Researcher: The target is a bacterial solute-binding protein family 3/N-terminal domain-containing protein.

Target sequence: MKSCLPLVVAALLGLTHLAEARSLVAIRDSGVLGLCAHPNSLPFANKAGDPPGFQIELGNAFARELGVSLRPDWIITQYQMRSAGCDIVLDVIADREAQGETNLRISKPYYRTGVVLAVPPGSRLTSFKSLDEHSKVGVLVGSMAAMTLGRRHVPTSTFGFEVDSLEALANHEIDAAAVTPTAASYFNLTHPDKMVRILELDESEADLNWNVAVGMVRPDDRLREAIDGALDRFRTNGTINRIYERYGVVLQAPR

Starting minibinder: MPFIYKLDKDVESQLKQLKELLKKVDKDDEDAKELYKLLKKSKLKDPDFKIEGIGQQIDKNKLYVDIAFNENGKKVVKEFTIKMK

Modeller: The structures and binding effects here are model predictions, so experiments might show something different.

Researcher: Say we engineer Q14I/L21N/G53Y/A68F into the binder. Ala68 rests on target Tyr79, which Gly53 grazes; Leu21 brushes target Val141 and Thr158; Gln14 has no steady partner. Gain, loss, or no real change?

Modeller: A large predicted loss, with no reliable pose. Two new aromatic rings may crowd target Tyr79.

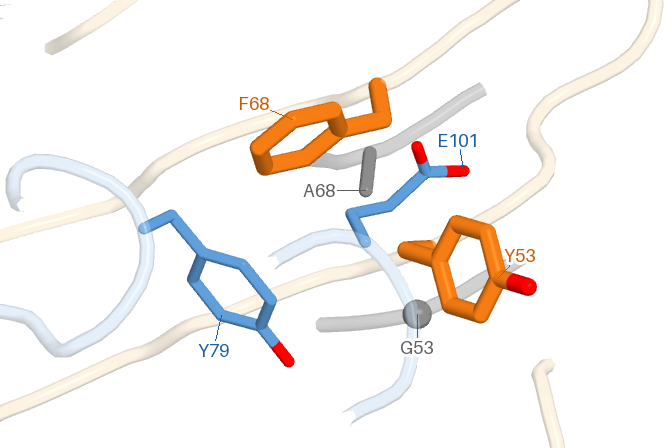
A68F and G53Y beside target Tyr79 and Glu101, with old side chains gray, new ones orange and target residues blue. Throughout, dashed lines are the polar contacts of just the one model drawn; the description keeps to bonds found in a majority of the models.

Researcher: Binder Ser13 touches target Met147, and binder Asp59 touches target Phe161. Classify S13Q/D59A as affinity-enhancing, affinity-reducing, or neutral.

Modeller: Strongly affinity-reducing, as modelled. The binder's placement becomes uncertain. Glutamine may be too long, or alanine a poor substitute for aspartate.

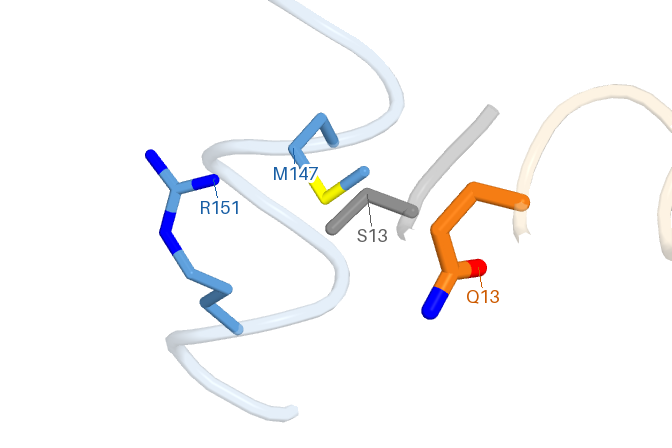
S13Q near target Met147 and Arg151.

Researcher: Binder Phe3 nestles among target Ile75, Thr77, Gln78 and Val89. Binder Tyr5 and Gln56 touch target Ser143 and Val141 respectively, while Asp66 hydrogen-bonds to target Thr77 and contacts Tyr79. What would you anticipate from F3W/Y5L/Q56W/D66P?

Modeller: A steep predicted decline, without a trustworthy pose. Proline probably disrupts its strand, and tryptophan may overfill Phe3's site.

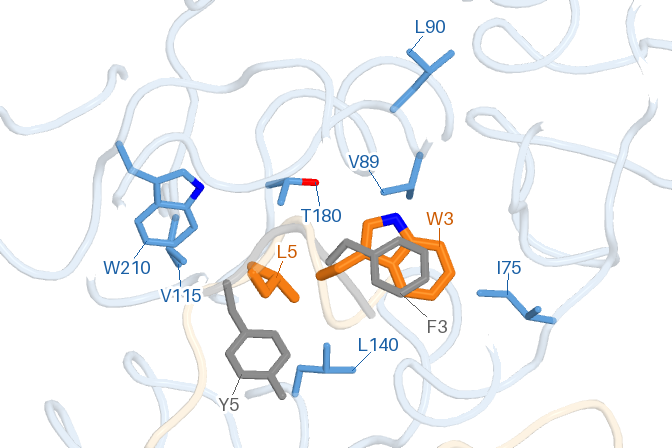
F3W and Y5L with target Ile75, Val89, Leu140 and Trp210.

Researcher: Does K9M/L21K reduce the binder's hold? Its loop residue Lys9 lies against target Glu97, and Leu21 sits at the interface's edge.

Modeller: Yes, the predicted hold is greatly reduced, and no clear pose emerges. Methionine removes a charge complementary to that glutamate, while lysine may disturb the first helix's packing.

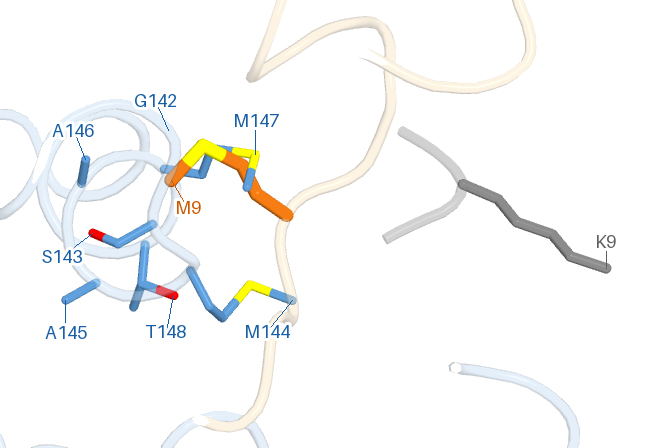
K9M overlaid on the parent's pose, near target Gly142, Met144 and Met147.

Researcher: Say we engineer I4T/Q17E. Binder Ile4 touches target Phe44, Asp91, Thr113 and Thr180, with a backbone hydrogen bond to Trp210. Binder Gln17 hydrogen-bonds to target Gly142's backbone. Gain, loss, or no real change?

Modeller: A predicted gain, making this the parent sequence. Both hydrogen bonds persist, Thr4 adds one to target Asp91's backbone, and Glu17 touches target Val141. Binder Phe3 gains a backbone bond with target Ile93, although Asp10 loses its salt bridge to target Arg151. The added bonds may anchor the N-terminal loop, but neither change is tested alone.

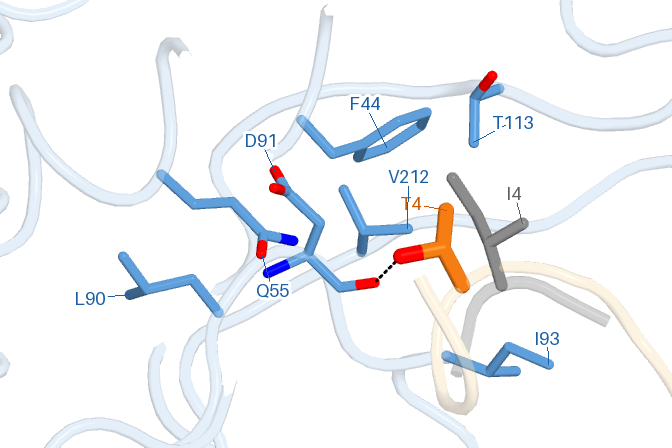
I4T among target Phe44, Asp91, Ile93 and Thr113.

Researcher: Classify F3Y/I58V/D66F/E79N for affinity. Binder Phe3 occupies its largely hydrophobic site, Asp66 bonds to target Thr77, Ile58 skims target Val141, Gly160 and Phe161, and Glu79 meets target Gln80.

Modeller: Strongly affinity-reducing in the prediction, with no dependable pose. Burying tyrosine's hydroxyl or losing Asp66's hydrogen bond could be responsible.

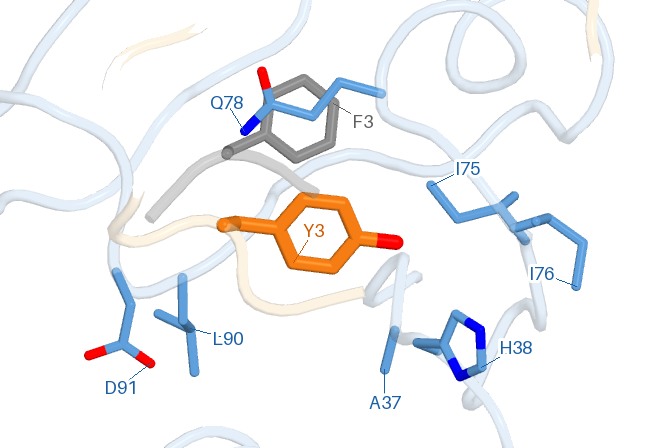
F3Y with target His38, Ile75 and Gln78.

Researcher: What would you anticipate from T4I/K19E/A68L/F80Y? Binder Thr4 bonds to target Asp91 and Ala68 meets target Tyr79; the binder's Lys19 and Phe80 lack steady target contacts.

Modeller: A large decline in computed binding. Leu68 still touches target Tyr79, but Ile4 lacks threonine's side-chain bond, and the binder's first three residues each lose an interaction. That suggests a loosened loop, though the other changes may contribute.

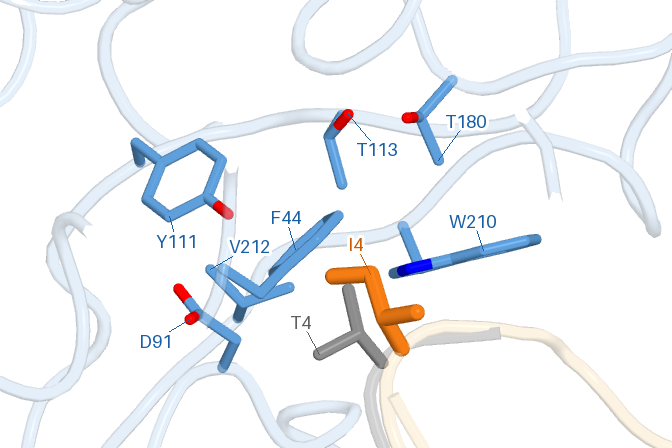
T4I near target Phe44, Asp91 and Trp210.

Researcher: Does K6F/E52K/G55A/Q56M reduce the hold? Binder Lys6 forms a salt bridge with target Asp207 and contacts Ile93, Met144 and Trp210. On the binder's first strand, Glu52 has no steady partner, Gly55 grazes target Thr77 and Tyr79, and Gln56 touches target Val141.

Modeller: No, the predicted hold becomes firmer, and this becomes the parent sequence. The pose shifts: Lys52 reaches target Glu101, Ala55 settles against target Thr77 and Tyr79, and Met56 keeps target Val141. Phe6 only brushes target Gln78 and Ala98. Better charge matching and packing along the strand plausibly outweigh Lys6's lost contacts.

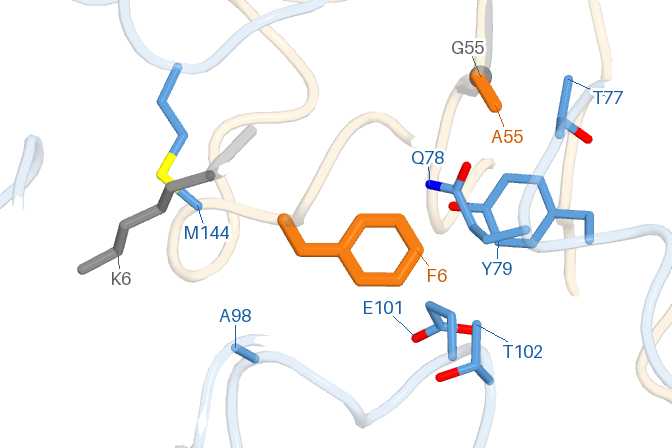
K6F and G55A near target Thr77, Gln78, Tyr79 and Ala98, with the old binder overlaid on the new pose.

Researcher: Say we engineer F3Y/Y5F/D66K/E79D. Binder Phe3's site now includes target Ala37 and His38, and Tyr5 touches target Asp91. Binder Asp66 bonds to target Thr77 and Gln80, the latter grazed by binder Glu79. Gain, loss, or no real change?

Modeller: A large predicted loss, leaving the pose unresolved. Tyrosine may again suit Phe3's site poorly, and lysine probably cannot reproduce aspartate's hydrogen bonds.

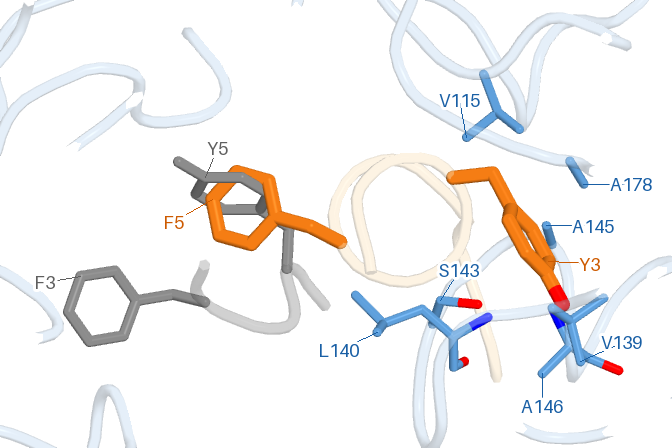
Y5F and F3Y overlaid on the parent's pose, with target Val115, Leu140 and Ser143.

Researcher: Classify M1S/I58H. Binder Met1 touches target Thr180 and makes a backbone hydrogen bond to target Glu162; Ile58 leans on target Val141.

Modeller: Predicted to be strongly affinity-reducing, with no convincing placement. Both changes replace hydrophobic side chains with polar ones, which may weaken packing.

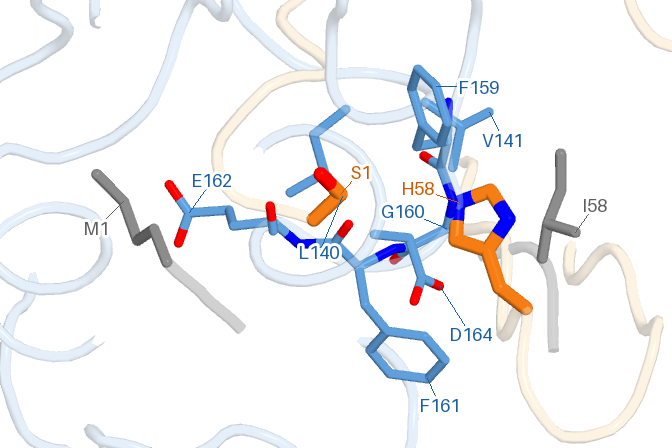
M1S and I58H overlaid on the parent's pose, near target Val141, Phe161 and Glu162.

Researcher: What would you anticipate from Q57G/D59Y/A68L/E79D? Binder Gln57 and Asp59 share target Phe161, with Gln57 also on target Ile76. Ala68 meets target Tyr79, and Glu79 skims target Gln80.

Modeller: A steep predicted decline. Tyr59 spreads across target Pro39, Asn40, Ile76 and Phe161, and Leu68 adds target Glu101. But Gly57 makes only glancing contact, Asp79 has no steady partner, and Phe3 loses target Val89. Glycine may cost both packing and strand rigidity.

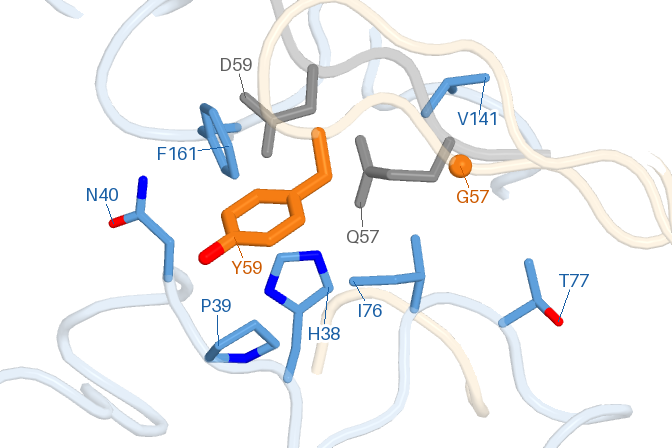
D59Y and Q57G with target Pro39, Asn40, Ile76 and Phe161.

Researcher: Does F3K/D59N reduce the hold? Binder Phe3 still sits by target Ile75 and Val89, and Asp59 by target Phe161.

Modeller: Yes, the modelled hold is much reduced. The binder adopts a different pose, where neither new residue has a steady partner. A charge probably suits Phe3's hydrophobic site badly.

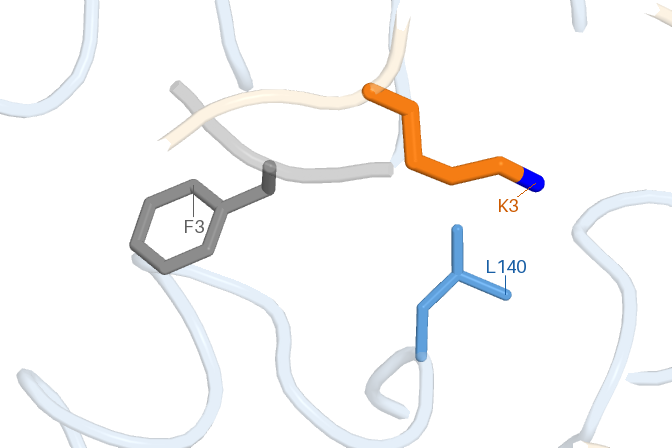
F3K with target Leu140, the old binder overlaid on the new pose.

Researcher: Say we engineer L7K/D59Y/D66S/F69Y. Binder Leu7 touches target Met144, Asp59 touches target Phe161, and Asp66 bonds to target Thr77 and Gln80. Binder Phe69 has no steady target contact. Gain, loss, or no real change?

Modeller: A predicted loss. Lys7 keeps target Met144 and Tyr59 again broadens its contacts, but Ser66 lacks the bond to target Gln80, and Met56 leaves target Val141. Those losses may outweigh tyrosine's extra packing.

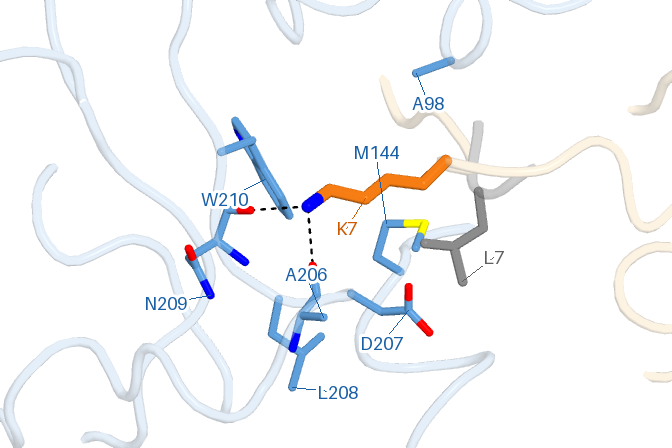
L7K near target Met144, Asp207 and Trp210.

Researcher: Classify A32L/A68L. Ala32, in the binder's second helix, makes no steady target contact; Ala68, on its second strand, touches target Tyr79.

Modeller: Affinity-enhancing in the prediction, so this is the new parent sequence. Leu68 spans target Tyr79 and Glu101, Lys52 forms a salt bridge with that glutamate, and Gln57 hydrogen-bonds to target His38 and Gly160's backbone. Leucine may seat the sheet better. However, A68L also appears in two losing rounds, so either its companions there mask a benefit or A32L helps indirectly here.

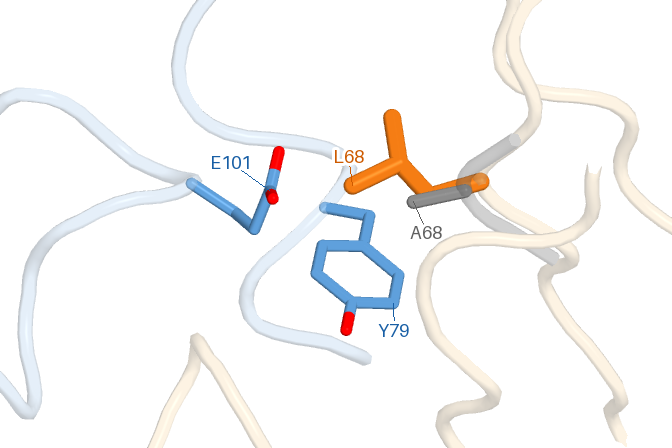
A68L beside target Tyr79 and Glu101.

Researcher: What would you anticipate from D8E/S13D? Binder Asp8 lacks a steady partner, and Ser13 touches target Met147.

Modeller: Essentially no change in predicted binding, so the parent sequence stays. Asp13 adds a salt bridge with target Arg151, but Glu8 approaches target Glu101. Attraction and repulsion may cancel.

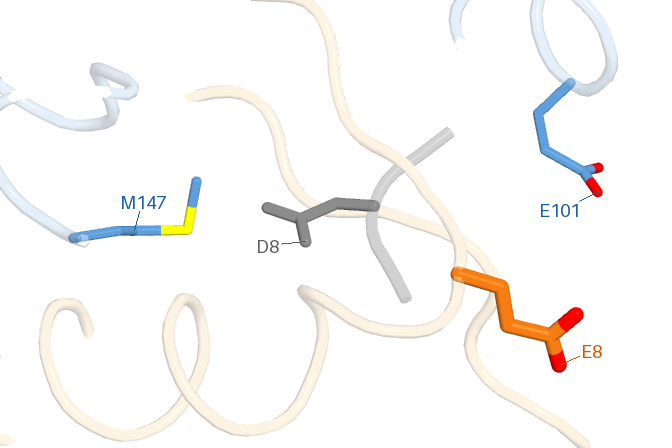
D8E near target Glu101 and Met147.

Researcher: Which design is best overall?

Modeller: The one carrying I4T/K6F/Q17E/A32L/E52K/G55A/Q56M/A68L. It is predicted to bind far better than the start, with a confidently modelled interface.

Its sequence: MPFTYFLDKDVESQLKELKELLKKVDKDDEDLKELYKLLKKSKLKDPDFKIKGIAMQIDKNKLYVDILFNENGKKVVKEFTIKMK

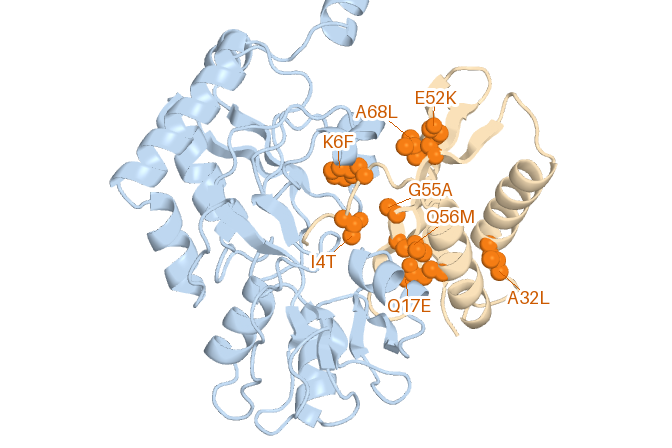
The final complex, with the target pale blue, the binder pale orange and side chains differing from the start as orange spheres.

Researcher: What does this target want from a binder?

Modeller: The predictions favor phenylalanine at binder position 3, against target Ile75 and Val89, and aspartate at 66, hydrogen-bonding to target Thr77 and Gln80. They favor nonpolar packing, with binder Ala55 and Leu68 on target Tyr79, and binder Met56 and Ile58 on target Val141. Polar partners complete the interface: Lys52 for target Glu101, Gln57 for target His38 and Gly160, and Glu17 for target Gly142. Threonine at 4 is also favored, although its bond to target Asp91 is absent from the final model.

Because changes always come in groups, each preference is an inference. The predictions argue against replacing binder Phe3, Asp59 or Asp66, putting glycine at 57, or making 21 or 58 polar. Extra contact alone is not enough: tyrosine at 59 touches more of the target, yet both designs carrying it are predicted to bind worse.